How does a small protein hold on to a surface that is partly oily and partly charged? The target here, a response regulator from Roseburia, presents exposed phenylalanines with lysines and acidic residues close by, so a binder has to reckon with both chemistries at once. All structures and outcomes below are computed, and each verdict on binding is a prediction drawn from a modeled interface.

The target sequence: MCILIYEEDRKRRTMLERTIMQYERKKEFAIKVKSFDDAQEAFLHAQQNHIEAAFISMEDRYGHGFFLAKKLKKKNPHLNLIPMSMEPRFEKELMNMHISGYLAGLCTKGKILEELENLRY

The starting binder: SKEEEEIEELKKEIVEKVAYILKNKKASKESKRDARIIYYMLLKYNKNKQFLELLVRELKEIIAQ

The two are predicted to dock like this:
């Protein structure tokens, strides 16, 4: 399983990476994680690779995460898309993209694990 | 160089299409929001030809709606 992370905040990005790696150790299948603080690099990676789940921050001021999410979901309608935001952003548009989950507010290990359990293969 | 010239032409095309969308009275609120997002992406990510081509494609899709 291939998971993409886009999150500019290093602390939150590291927490996601660590939580996914811990989750993988308890699973019978491999999880490959690629994380980015740069929306262009995330985009270019996703053009060359099949992405099965994406944790994408909506926090960047100019909506780059939202744009990335739209493009990934357009390329793969079955993508497990999990937007992340401290405050509500792009709610109407995100709902229309058939998101798989949502990390609202403070991102905790427990919330991340819940979303990981809900991924569809 | 040739690639630098192609990049400058792509940048010009992006700016022109964004301006067209923002001035279009028939464009939806969502289309104008997307155009503004693309403009800010151009300001930050303007040295990779492949990425600029993606931005142009997105703008063409918005205009065609």
């Amino acid at each position: 399983m291939c998971i993409l992370i886009y999150e500019e905040d290093r602390k939150r990005r590291t927490m996601l990476e660590r939580t996914i790696m811990q989750y993988e150790r308890k699973k019978e299948f491999a999880i490959k994680v690629k994380s980015f603080d740069d929306a262009q690099e995330a985009f270019l990676h996703a053009q060359q690779n099949h992405i099965e789940a994406a944790f994408i921050s909506m926090e960047d001021r100019y909506g780059h995460g939202f744009f990335l999410a739209k493009k990934l979901k357009k390329k793969n309608p079955h993508l497990n898309l999990i937007p992340m935001s401290m405050e509500p952003r792009f709610e109407k548009e995100l709902m229309n993209m058939h998101i798989s989950g949502y990390l609202a507010g403070l991102c905790t290990k427990g919330k991340i694990l819940e979303e990981l359990e809900n991924l569809r293969y | 160089s040739k690639e630098e010239e192609e990049i400058e032409e792509l940048k010009k095309e992006i700016v022109e299409k964004v301006a067209y969308i923002l001035k279009n009275k028939k464009a939806s609120k969502e289309s104008k929001r997307d155009a503004r997002i693309i403009y800010y992406m151009l300001l930050k990510y303007n040295k990779n030809k492949q990425f600029l081509e993606l931005l142009v494609r997105e703008l063409k899709e918005i205009i065609a709606q």

Each mutant is compared with the parent sequence, meaning the best design so far.

## Positions 40, 50 and 54

We begin with phenylalanine in place of Tyr40, glutamate in place of Gln50 and methionine in place of Leu54. On the target, the tyrosine touches Tyr62, the glutamine touches Leu44 and hydrogen-bonds to Gln47, and the leucine meets Phe43 and Gln47. Which way does predicted affinity move?

Upward, and this mutant becomes the parent sequence. Phe40 and Glu50 keep their nonpolar contacts, though the hydrogen bond goes, while Met54 reaches the target's Phe43, Phe67 and Lys71. Bridging two rings may help, but no single change can take the credit.

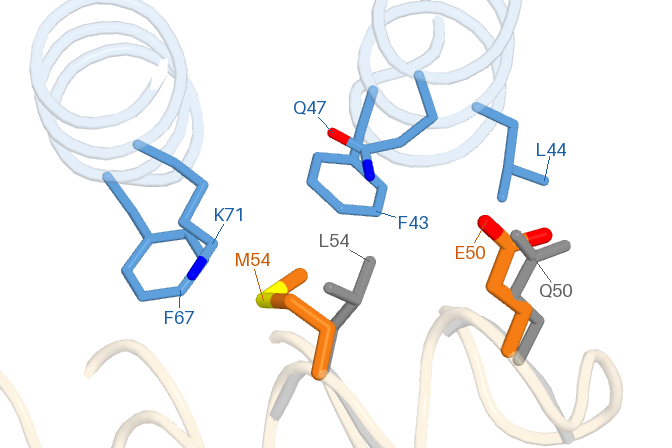
Methionine for Leu54 and glutamate for Gln50 near the target's Phe43, Leu44 and Phe67, with old side chains gray, new ones orange and target residues blue. The close-ups each come from a single predicted structure, whose polar contacts are dashed; some don't hold up in repeat predictions, and the text doesn't count them.

## Positions 50, 55 and 61

Next come leucine in place of Glu50, valine in place of Leu55 and serine in place of Glu61. The old residues meet the target's Leu44, Phe67 and Lys74 respectively, the last through a salt bridge. Is the target expected to be held more firmly?

No, far less firmly, and no reliable pose emerges. Shortening a side chain beside Phe67 while removing a charge pair could be responsible.

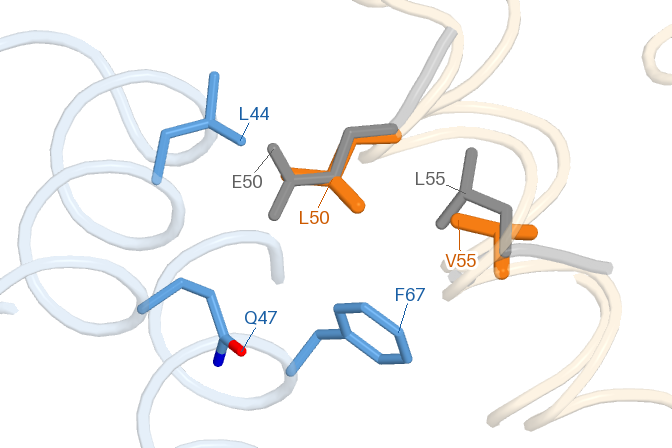
Leucine for Glu50 and valine for Leu55, with the target's Leu44, Gln47 and Phe67.

## Positions 33, 44 and 61

Take tyrosine in place of Arg33, histidine in place of Lys44 and asparagine in place of Glu61. The originals form salt bridges with the target's Glu93, Glu8 and Lys74, respectively. Is this mutant worth pursuing?

No, it is predicted to bind far worse. Tyr33 lies against the target's Phe66 and Phe90, but His44 and Asn61 find no lasting partner. Although the binder's Glu30 now pairs with the target's Lys70, that probably cannot repay three lost bridges and reduced contact with Phe67.

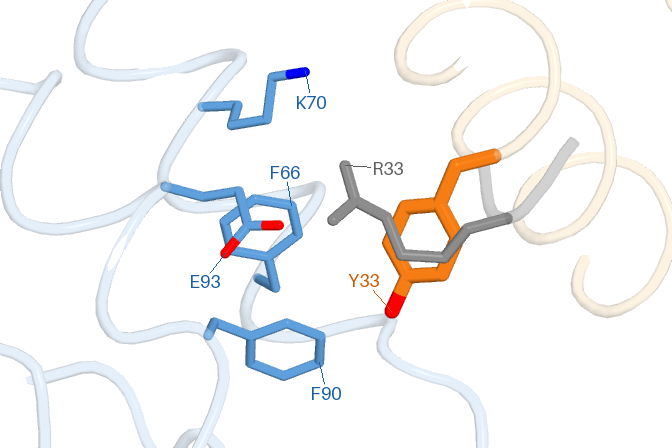
Tyrosine for Arg33, with the target's Phe66, Lys70, Phe90 and Glu93.

## Position 54

Now put glycine in place of Met54, which spans the target's Phe43, Phe67 and Lys71 from the binder's third helix. Is that bad news for modeled binding?

Yes, very bad, with no dependable placement of the binder. Glycine leaves nothing to cover the rings and also tends to destabilize helices, so either effect may contribute.

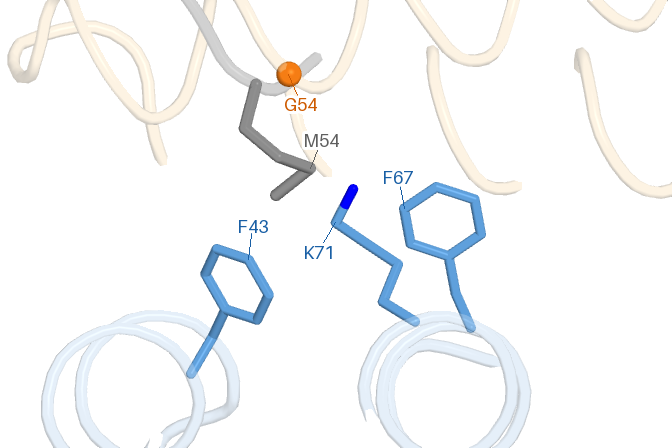
Glycine for Met54, with the target's Phe43, Phe67 and Lys71.

## Positions 37, 40 and 45

This mutant has arginine in place of each of Ile37, Phe40 and Tyr45. The isoleucine touches the target's Gly63 and Phe67, and the phenylalanine its Tyr62. The tyrosine, in a loop, covers the target's Asp38, Ala39 and Gln40 and hydrogen-bonds to the Ala39 backbone. Does predicted affinity improve?

No, it is far poorer, and the complex is uncertain. Three long cations probably suit these close, largely uncharged contacts badly.

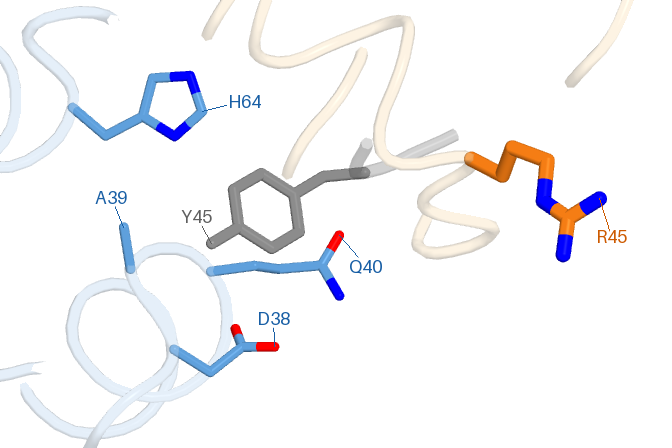
Arginine for Tyr45, laid onto the parent's pose, with the target's Asp38, Ala39 and Gln40.

## Positions 37, 51 and 58

Consider valine in place of Ile37, tryptophan in place of Phe51 and serine in place of Glu58. On the target, Gly63 and Phe67 meet the isoleucine, Gln40 and Phe43 the phenylalanine, and Phe67, Lys71 and Lys74 the glutamate. How does the mutant compare in predicted affinity?

It falls far short. Trp51 keeps the same partners, but Val37 only grazes the surface, and Ser58 trades two salt bridges for a hydrogen bond to Lys71. Looser packing and lost charge are both plausible causes.

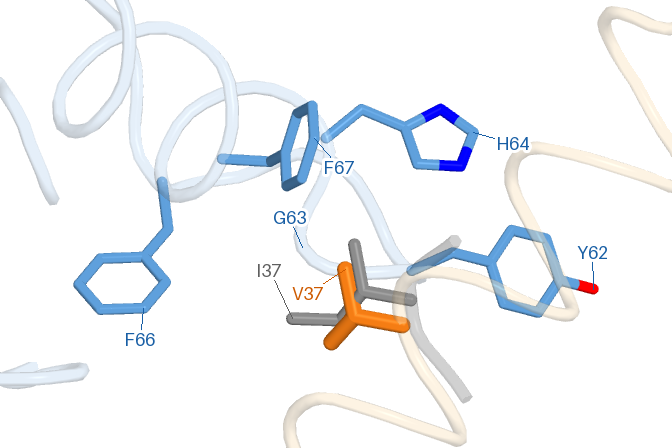
Valine for Ile37, with the target's Gly63, His64 and Phe67.

## Position 38

Suppose we put valine in place of Ile38, which rests against the target's Phe67 from the second helix. In which direction does computed affinity go?

It stays about level, and the parent sequence is kept. Valine still reaches the ring, suggesting that isoleucine's extra carbon adds little here.

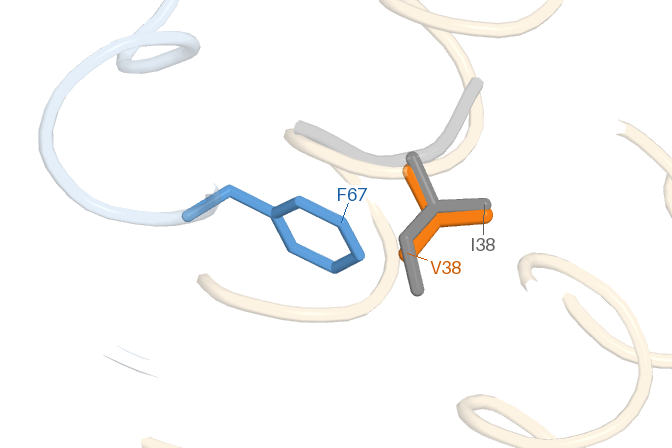
Valine for Ile38, with the target's Phe67.

## Positions 51, 55 and 58

Here we have histidine in place of Phe51, tyrosine in place of Leu55 and arginine in place of Glu58. The phenylalanine meets the target's Gln40 and Phe43, the other two touch its Phe67, and the glutamate also pairs with its Lys71 and Lys74. Is the modeled grip firmer?

No, it is far weaker, with no convincing pose. Arginine would face two like charges, and the other changes bring polar groups to aromatic surfaces, so several causes are possible.

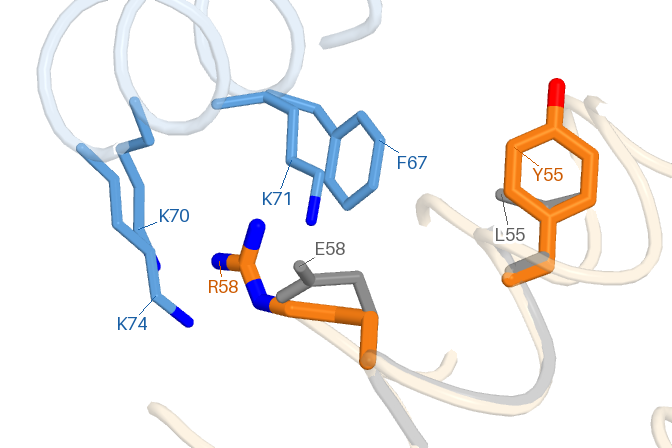
Arginine for Glu58 and tyrosine for Leu55, laid onto the parent's pose, with the target's Phe67, Lys71 and Lys74.

## Positions 37, 44 and 54

Try leucine in place of Ile37, leucine in place of Lys44 and glutamate in place of Met54. The isoleucine and methionine both touch the target's Phe67, among other residues, while the lysine pairs with its Glu8 and brushes its His64. Does this deserve a follow-up?

No, predicted binding is far worse, and the binder's position is unresolved. A carboxylate between two phenylalanines would be costly to strip of water, and leucine cannot keep the salt bridge, though the changes cannot be judged separately.

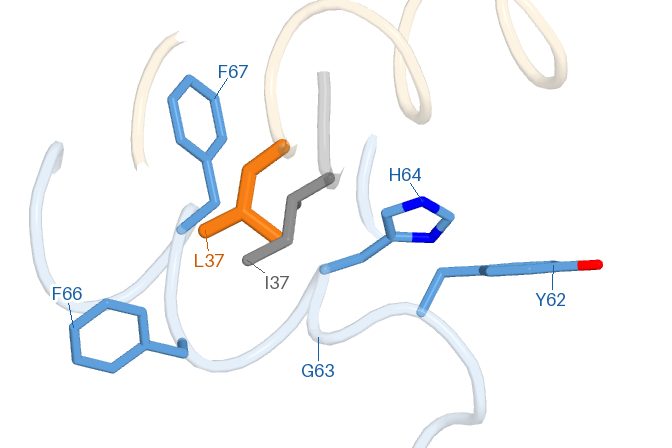
Leucine for Ile37, with the target's Gly63, His64 and Phe67.

## Position 40

Next is serine in place of Phe40, whose ring lies against the target's Tyr62. Is this bad news for predicted binding?

No, it is very good news, and the mutant becomes the parent sequence. Ser40 still touches Tyr62 and adds a hydrogen bond to the target's His64. A small side chain apparently sets its hydroxyl where the histidine can use it, which the earlier tyrosine did not do.

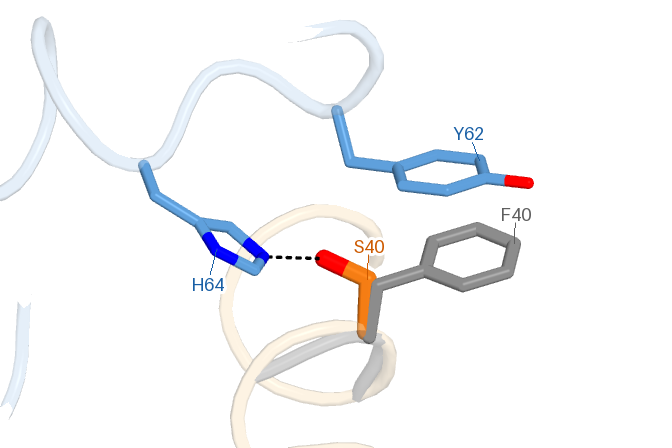
Serine for Phe40, with the target's Tyr62 and His64.

## Position 61

Put arginine in place of Glu61, which forms a salt bridge with the target's Lys74 from late in the third helix. Does that give better computed affinity?

No, it is about equal, so the parent sequence stays. Arg61 now sits near a like charge with little apparent penalty, perhaps because water screens this edge of the interface.

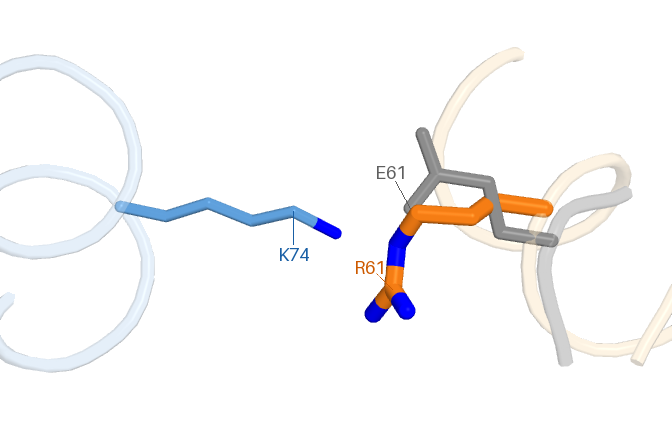
Arginine for Glu61, with the target's Lys74.

## Position 58

Now take glutamine in place of Glu58, which touches the target's Phe67 and forms a salt bridge with its Lys71. How does this mutant measure up in predicted affinity?

It falls short of the parent sequence. Gln58 keeps the ring contact and hydrogen-bonds to Lys71. Since the two side chains are nearly the same shape, the missing negative charge is the likely reason.

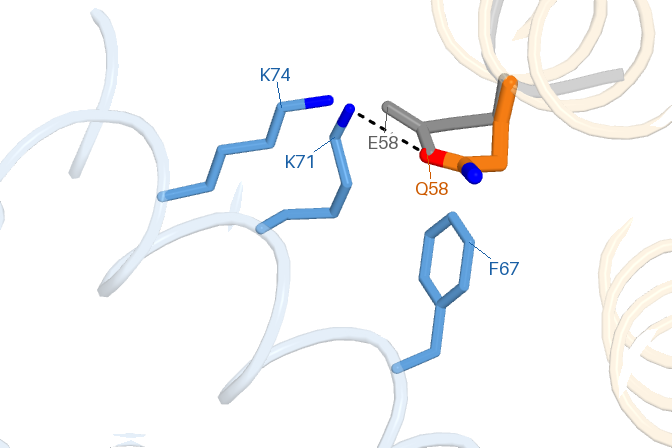
Glutamine for Glu58, with the target's Phe67, Lys71 and Lys74.

## Positions 41, 51 and 61

This mutant carries isoleucine in place of Met41, methionine in place of Phe51 and glutamine in place of Glu61. The old residues meet, in order, the target's His64 and Phe67, its Gln40 and Phe43, and its Lys74. Where does expected affinity head?

Steeply downward, without a trustworthy pose. Since position 61 tolerates even charge reversal, suspicion falls on the two reshaped hydrophobic contacts.

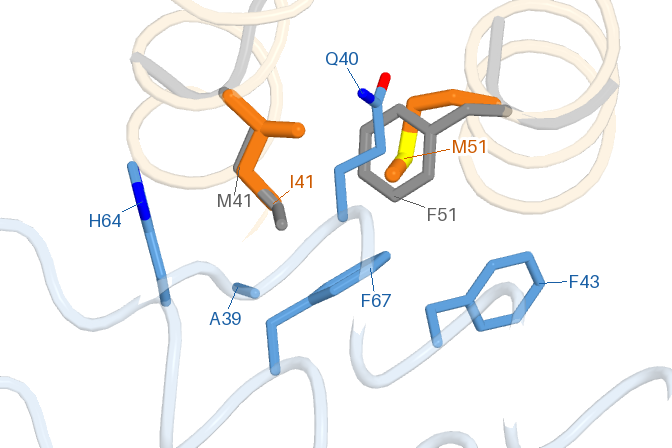
Isoleucine for Met41 and methionine for Phe51, laid onto the parent's pose, with the target's Phe43, His64 and Phe67.

## Positions 30, 41 and 51

Consider glutamine in place of Glu30, lysine in place of Met41 and aspartate in place of Phe51. The glutamate sits near the like charge of the target's Glu93, the methionine against its His64 and Phe67, and the phenylalanine against its Gln40 and Phe43. Is the predicted hold any tighter?

No, it is much looser, and no clear arrangement appears. Any relief from repulsion is probably outweighed by pushing two charges against aromatic rings.

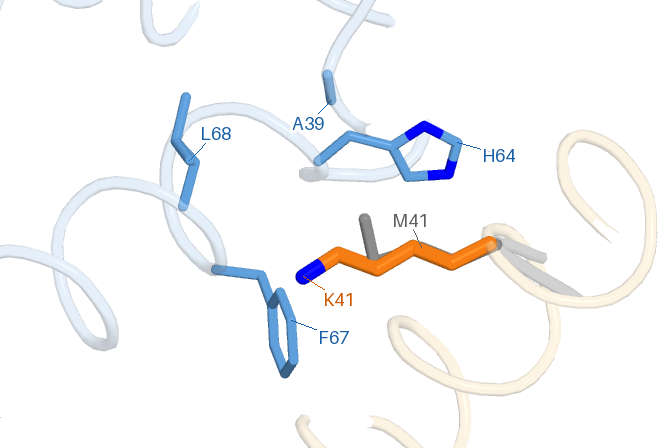
Lysine for Met41, laid onto the parent's pose, with the target's Ala39, His64 and Phe67.

## Position 41

Here the only change is glutamine in place of Met41, the second-helix residue lying against the target's His64 and Phe67. Is it one to pursue?

No, modeled binding is far worse, and the pose is in doubt. Glutamine is similar in length and flexibility, so its polar amide seems the likely misfit.

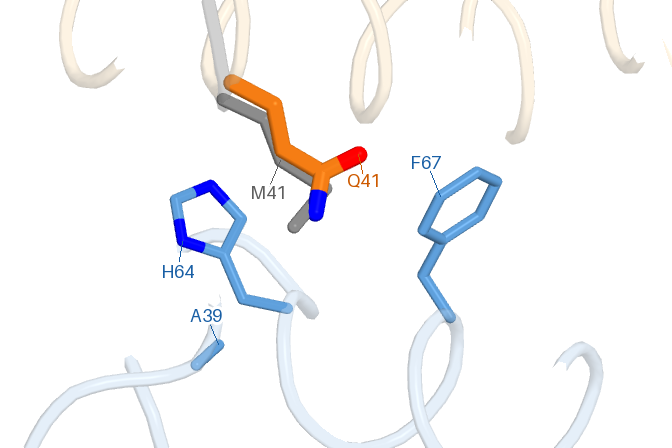
Glutamine for Met41, with the target's Ala39, His64 and Phe67.

## Position 37

We return to valine in place of Ile37, this time alone. The isoleucine now touches the target's Gly63, His64 and Phe67. Does the change spell trouble for predicted binding?

Yes, the mutant fares worse. Val37 keeps only Phe67, which suggests that this position needs isoleucine's extra reach.

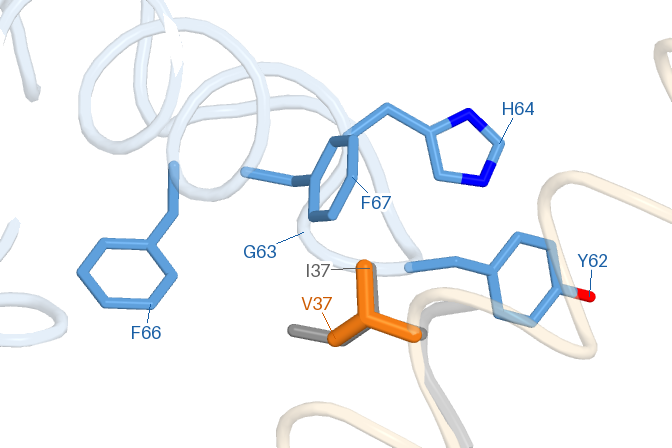
Valine for Ile37, with the target's Tyr62, Gly63, His64 and Phe67.

## Position 58 again

Try arginine in place of Glu58, the partner of the target's Lys71 and a neighbor of its Phe67. Is computed affinity any better?

No, it is far poorer, and the binder finds no reliable position. Removing the charge hurts and reversing it hurts more, as expected if arginine is repelled by the target's lysines.

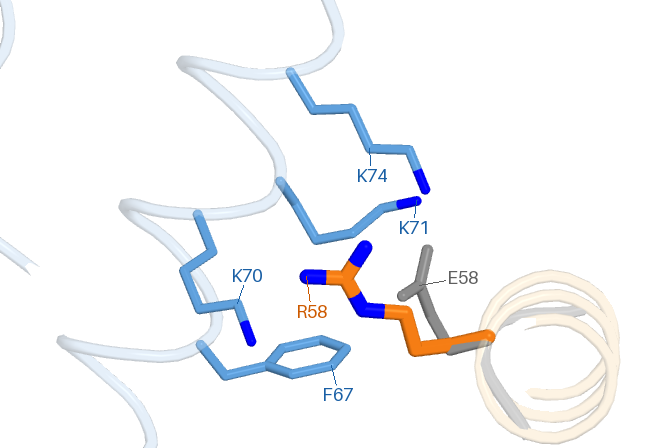
Arginine for Glu58, laid onto the parent's pose, with the target's Lys70, Lys71 and Lys74.

## Position 41 again

Take phenylalanine in place of Met41, which nestles against the target's His64 and Phe67. How does predicted affinity compare with that of the parent sequence?

It falls far short. Phe41 keeps both partners and adds the target's Ala39, but the binder's Lys44 loses its salt bridge to Glu8, and its Tyr45 and Glu50 each lose a packing contact. The rigid ring may nudge its neighbors out of place, so being hydrophobic seems not to be enough.

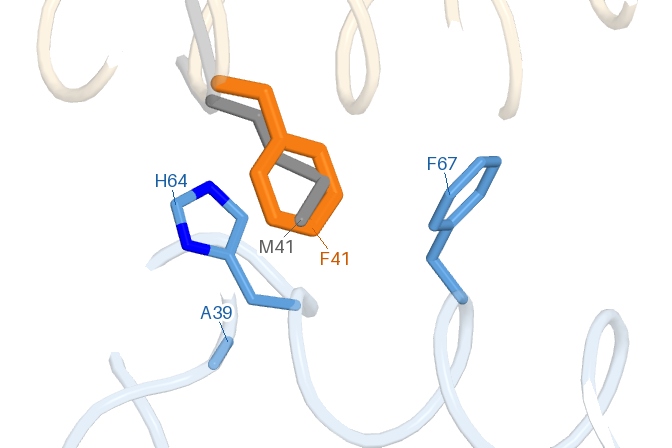
Phenylalanine for Met41, with the target's Ala39, His64 and Phe67.

## What this target wants

The best design carries Ser40, Glu50 and Met54 and is predicted to bind far better than the starting binder.

Its sequence: SKEEEEIEELKKEIVEKVAYILKNKKASKESKRDARIIYSMLLKYNKNKEFLEMLVRELKEIIAQ

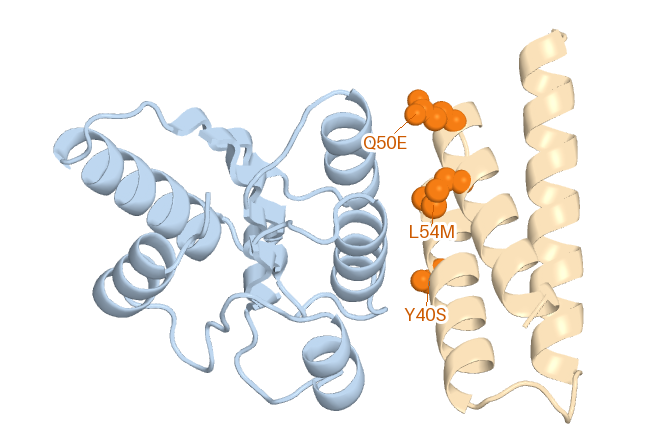
The final complex, with the target pale blue, the binder pale orange and side chains that differ from the start as orange spheres.

The predictions favor a fitted hydrophobic cover over the target's Phe43, His64 and Phe67. On the binder, that means isoleucine at 37, flexible methionine at 41 and a long nonpolar side chain such as methionine at 54. Phe51 and Leu55 complete the cover, though they are changed only in combination, and position 38 accepts isoleucine or valine.

Around this core, the predictions favor small, hydrogen-bonding serine at binder position 40 and a negative charge at 58, facing the target's Lys71. The binder's Arg33, Asp34 and Lys44 pair with the target's Glu93, Lys70 and Glu8, and its Tyr45 bonds to the Ala39 backbone, but their individual worth is untested. Position 61 appears forgiving. The changes to avoid are polar or bulky replacements at 41, shortening at 37, glycine at 54 and a positive charge at 58.